User: The target is the zinc ABC transporter periplasmic binding protein ZnuA from Natrarchaeobaculum sulfurireducens.

Target sequence: MGPLQRTRRTVSAGLATLTSGRFGTSPYELHVVDRQTDDAIANYHGHWHGSLPSIPVGESVTLEPVVETADGTELSLGADERYRVEVAVVDESIADGESHGDHVTVTGASPGETAVAFRLLSEGDLEWETSEAIDIDVLPE

Starting nanobody, numbered sequentially: EVQLVESGGGLVQAGESLRLSCAASGSSSIPFSSGWYRQPPGKQREGVAAIFSDGFTIYAESVKGRFAISKANAKNTVYLQMNSLRPEDTAVYYCKVFHRKKYYWGQGTQVTVSS

Reply: Every structure and effect described here comes from computational prediction rather than measurement.

User: The first mutant puts arginine in place of the binder's Phe32, which touches target His31 and Ala40 through Asn43, and tyrosine in place of Phe98, which touches target His31, Val33, Ala40 and Val66. Is that a predicted binding gain, loss or neutral change?

Reply: A loss. No reliable pose emerges, though both replacements may be too polar for these largely nonpolar contacts.

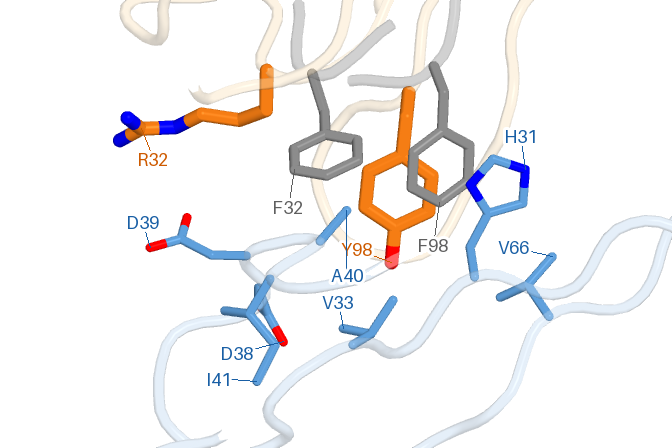
Arg32 and Tyr98 near target His31 and Ala40, with old side chains gray, new ones orange and target residues blue. These views use one predicted model apiece and draw its polar contacts as dashes; a bond that most other predictions lack is treated as absent in the text.

User: Does proline in place of Phe98, with glutamine in place of Tyr103, favor binding? Both sit in CDR3, where Tyr103 hydrogen-bonds to target His31 and Glu68.

Reply: The pair is predicted to disfavor binding. The new contacts are uncertain, but removing two aromatic rings probably costs packing.

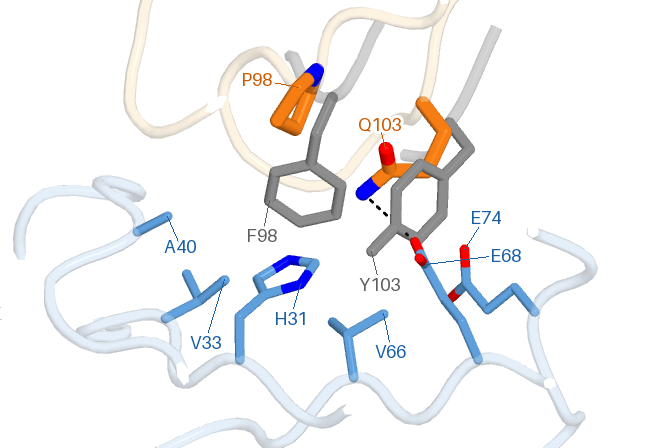
Pro98 and Gln103 near target His31, Val66 and Glu68.

User: Take glutamate in place of Phe98 and arginine in place of Lys101, which forms salt bridges with target Asp38 and Glu64. Will this bind worse?

Reply: Yes, it is predicted to, with no dependable pose. Arginine keeps the positive charge, so glutamate facing a nonpolar patch is the likelier cause.

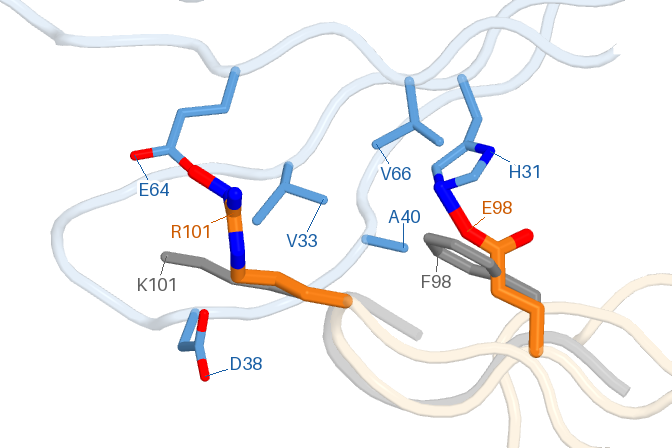
Glu98 and Arg101 near target Val33, Asp38 and Glu64.

User: Would a mutant with leucine in place of Phe32 and phenylalanine in place of Ile58 beat the baseline? Ile58, in CDR2, rests against target Phe23 and His45.

Reply: Probably not; it is predicted to fall short. Its placement is unclear, but leucine may underfill one site or phenylalanine crowd the other.

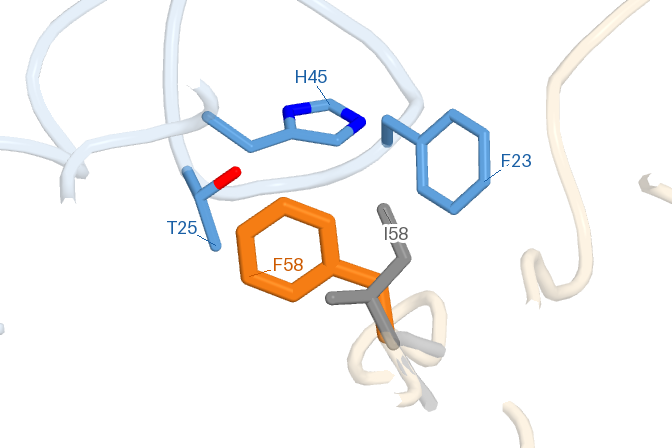
Phe58 near target Phe23 and His45.

User: Classify valine in place of Phe98 plus asparagine in place of Ser33, a CDR1 residue hydrogen-bonded to target His31.

Reply: A predicted loss, without trustworthy contacts. Valine may cover too little surface, and asparagine may not reproduce serine's bond.

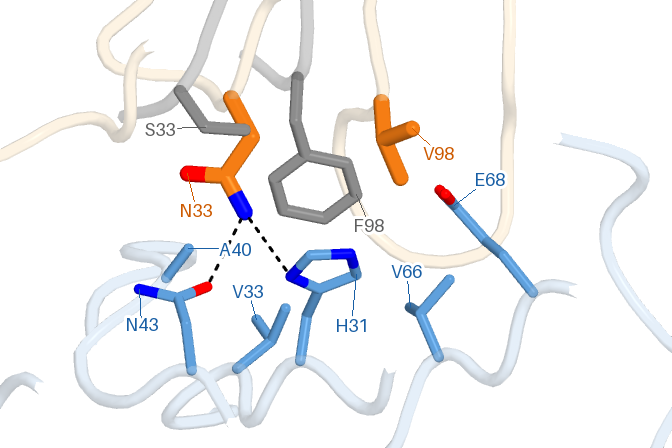
Asn33 and Val98 near target His31 and Ala40.

User: How does threonine in place of Ser33, with leucine in place of Phe56, affect binding? Phe56, in CDR2, lies against target His49.

Reply: It is expected to disfavor binding. The pose is unresolved; threonine's extra methyl or the missing ring could be responsible.

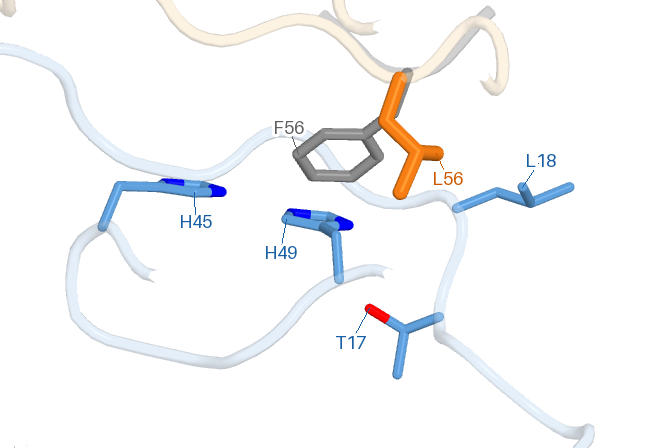
Leu56 near target His45 and His49.

User: Does leucine in place of Phe56, with histidine in place of Phe98, bind worse than the baseline?

Reply: Yes, worse in the prediction, again with no settled pose. Histidine keeps a ring but may be too polar for the target's valines.

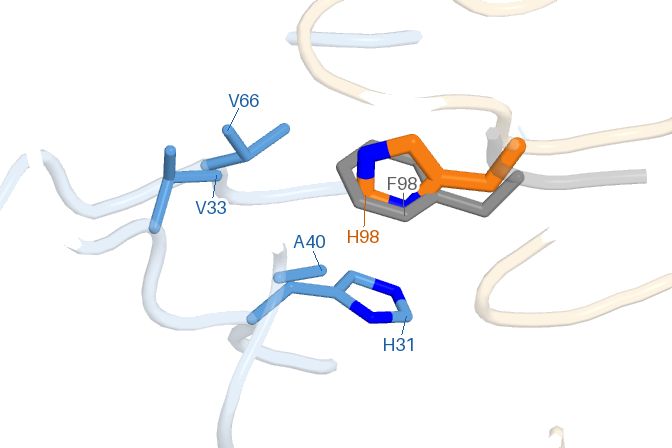
His98 near target Val33, Ala40 and Val66.

User: Would glycine in place of Ser33 and tyrosine in place of Phe56, opposite target His31 and His49 respectively, outperform the baseline?

Reply: Probably not; predicted binding is weaker. The geometry is uncertain, though glycine necessarily gives up serine's hydroxyl.

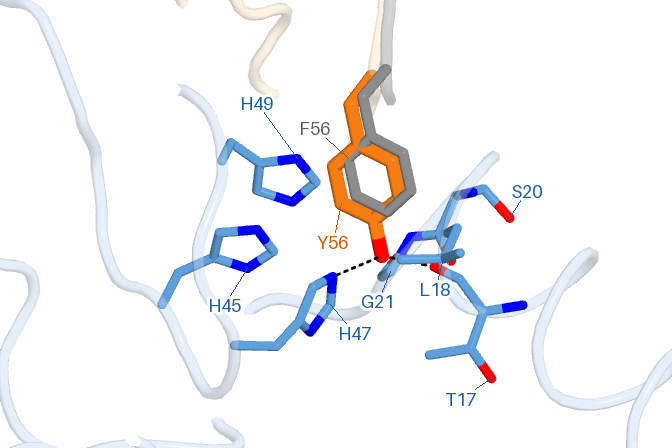
Tyr56 near target His45, His47 and His49.

User: Next come aspartate in place of Ile58 and tyrosine in place of Arg100, which in CDR3 pairs with target Asp39 and bonds to the Thr37 backbone. Gain, loss or neutral?

Reply: A large predicted gain, and this becomes the baseline. Asp58 still touches target Phe23 and adds a hydrogen bond to His45, while Tyr100 only grazes target Asp38. Binder Tyr37, Lys96 and Tyr103 all pick up target Glu29, although some contacts elsewhere disappear. The new polar interactions may outweigh the lost salt bridge, but neither replacement can be credited alone.

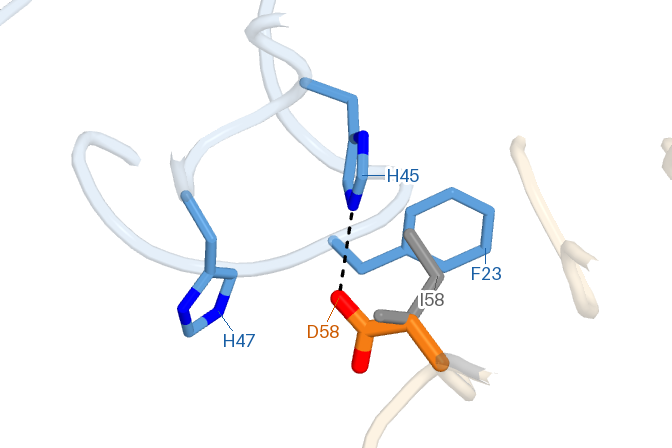
Asp58 near target Phe23 and His45, with the old binder laid onto the new pose.

User: Comment on histidine in place of Phe32, still against target His31 and Ala40 through Ala42, with asparagine in place of Lys96, now bridging target Glu29 and Glu68.

Reply: It strongly disfavors predicted binding, and no credible pose results. Asparagine cannot form those salt bridges, and histidine probably packs less well.

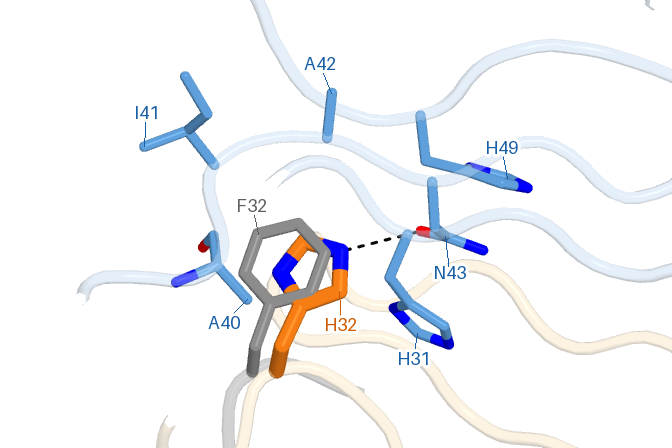
His32 near target His31, Ala40 and Ile41.

User: Consider glycine in place of Tyr100 and proline in place of Tyr103, which now contacts target Glu29, His31, Val66, Glu68 and Glu74. Is binding worse?

Reply: No, it is predicted to be better, and both replacements join the baseline. Gly100 makes a backbone-to-backbone hydrogen bond with target Ala40, while Pro103 touches only Glu68. Framework Tyr37 trades target Glu29 for Asp71 and Gly72. Flexible glycine and rigid proline may together shape CDR3 so that its backbone meets the target's strand.

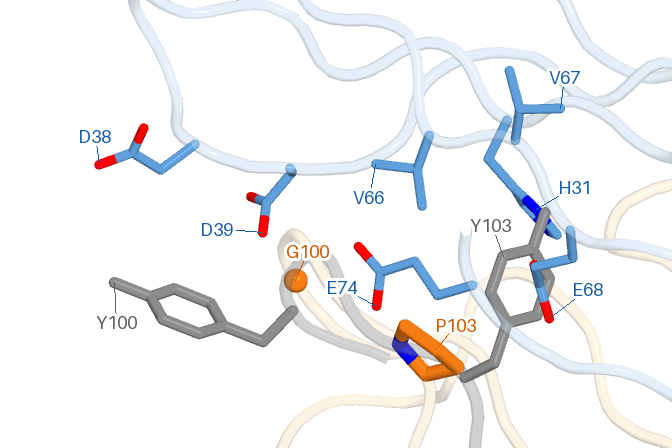
Gly100 and Pro103 near target Asp38, Asp39 and Glu68.

User: Would tyrosine in place of both Phe56 and Phe98, which retain their original contacts, beat this baseline?

Reply: Probably not; it is predicted to fall far short. Tyr56 stays on target His49, but Tyr98 loses Val33, and binder Ser33 loses its bond to target His31. An added hydroxyl may fit poorly in the patch around position 98.

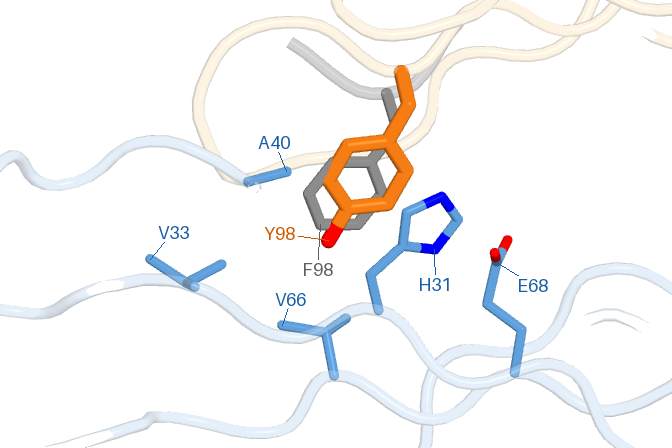
Tyr98 near target His31, Val33 and Val66.

User: Label arginine in place of Ser33 with valine in place of Phe98, where both old residues contact target His31.

Reply: A predicted loss. Arg33 forms a salt bridge with target Glu29, but Val98 hardly reaches His31 and Ala40. Binder His99 takes over Gly100's backbone bond, and Lys101 loses packing. The new charge pair apparently cannot compensate for a looser CDR3.

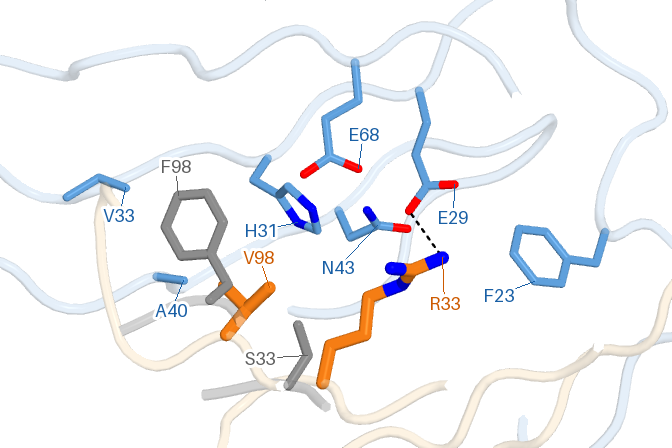
Arg33 and Val98 near target Glu29, His31 and Ala40.

User: Does serine in place of Phe56, beside target His49, with valine in place of Phe98, help or hinder binding?

Reply: It is predicted to hinder binding. The pose shifts: Ser56 hydrogen-bonds to target His49, Val98 keeps only His31, and binder Ser33 loses its bond. Valine again seems too small to span the patch.

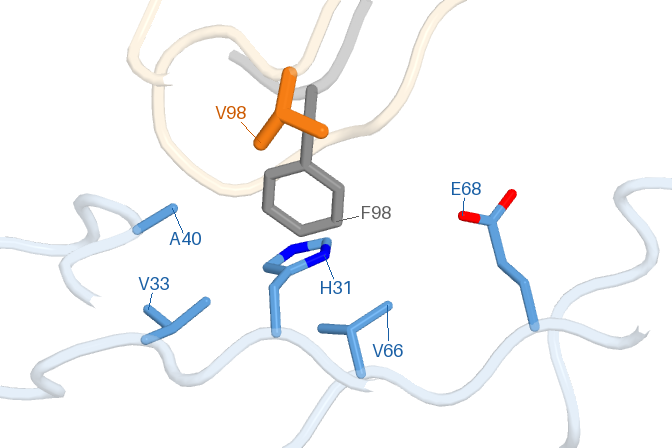
Val98 near target His31, Val33 and Val66.

User: Take isoleucine in place of Phe56 and glutamine in place of Asp58, which now touches target Arg22 and hydrogen-bonds to His45 and the Phe23 backbone. Is this a weaker binder?

Reply: No, predicted binding is about equal, so the baseline stays. Ile56 still meets target His49, and Gln58 touches Phe23 without either hydrogen bond. Binder Tyr37 regains target Glu29, which may help offset those losses.

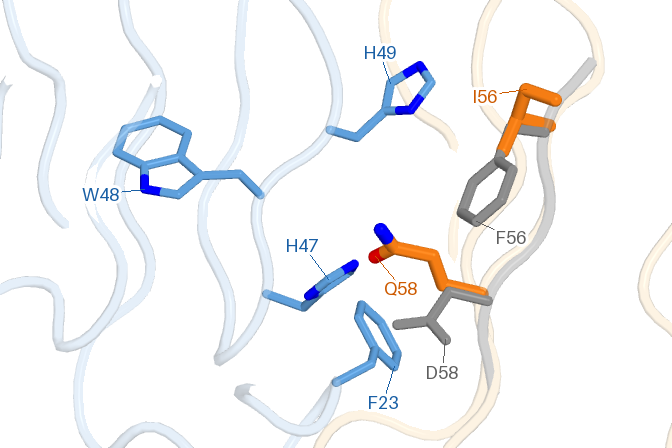
Ile56 and Gln58 near target Phe23 and His49, with the old binder laid onto the new pose.

User: Would phenylalanine in place of Lys101 and leucine in place of Pro103 beat the baseline? Lys101 touches target Val33 and pairs with Asp38, while Pro103 rests on target Glu68.

Reply: Probably not; predicted binding is far weaker. Phe101 keeps both neighbors but has no salt bridge, and Leu103 reaches target Glu68 and Glu74. Binder Ser33 and Asp54 lose their bonds to target His31 and His49. Losing the charge, the proline's constraint or both may unsettle the interface.

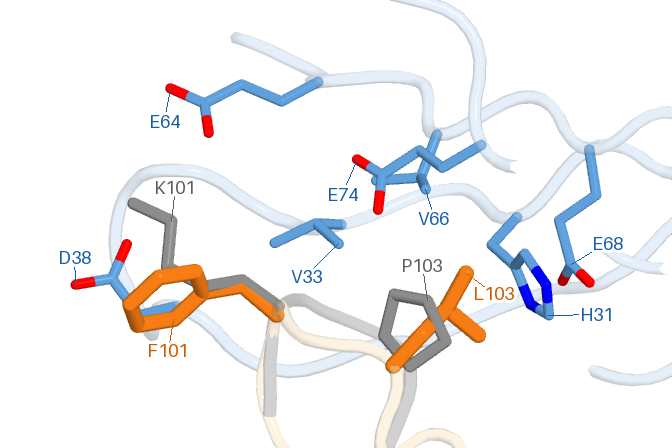
Phe101 and Leu103 near target Val33, Asp38 and Glu68.

User: Which design is best overall, and what does this target want?

Reply: The best carries aspartate in place of Ile58, glycine in place of Arg100 and proline in place of Tyr103. Its interface is confidently modelled, and its predicted binding is far better than the starting design's.

Final sequence: EVQLVESGGGLVQAGESLRLSCAASGSSSIPFSSGWYRQPPGKQREGVAAIFSDGFTDYAESVKGRFAISKANAKNTVYLQMNSLRPEDTAVYYCKVFHGKKPYWGQGTQVTVSS

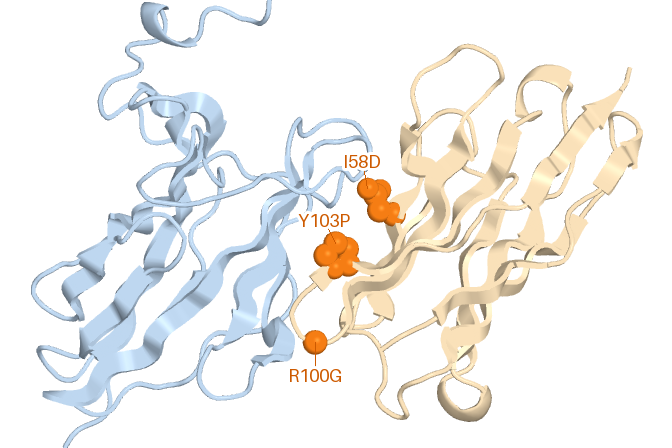
The final complex, with the target pale blue, the binder pale orange and side chains that differ from the start as orange spheres.

The predictions favor phenylalanine at binder position 98, spanning target His31, Val33, Ala40 and Val66, and at 32, along target Ala40 through Asn43. They also favor a small Ser33 bonded to target His31, and lysines at 96 and 101 facing target Glu68 and Asp38. Every mutant altering these positions fares worse, although replacements always come in pairs, so individual roles are inferred.

In CDR2, Phe52, Asp54, Phe56 and Asp58 cover the target's His45 and His49 region, with isoleucine at 56 and glutamine at 58 tolerated together. In CDR3, the predictions prefer Gly100 with Pro103 over two tyrosines, suggesting that loop shape matters more there than bulk. They argue against smaller or more polar residues at 32 and 98, disturbing Ser33, and removing the positive charges that meet this acidic surface.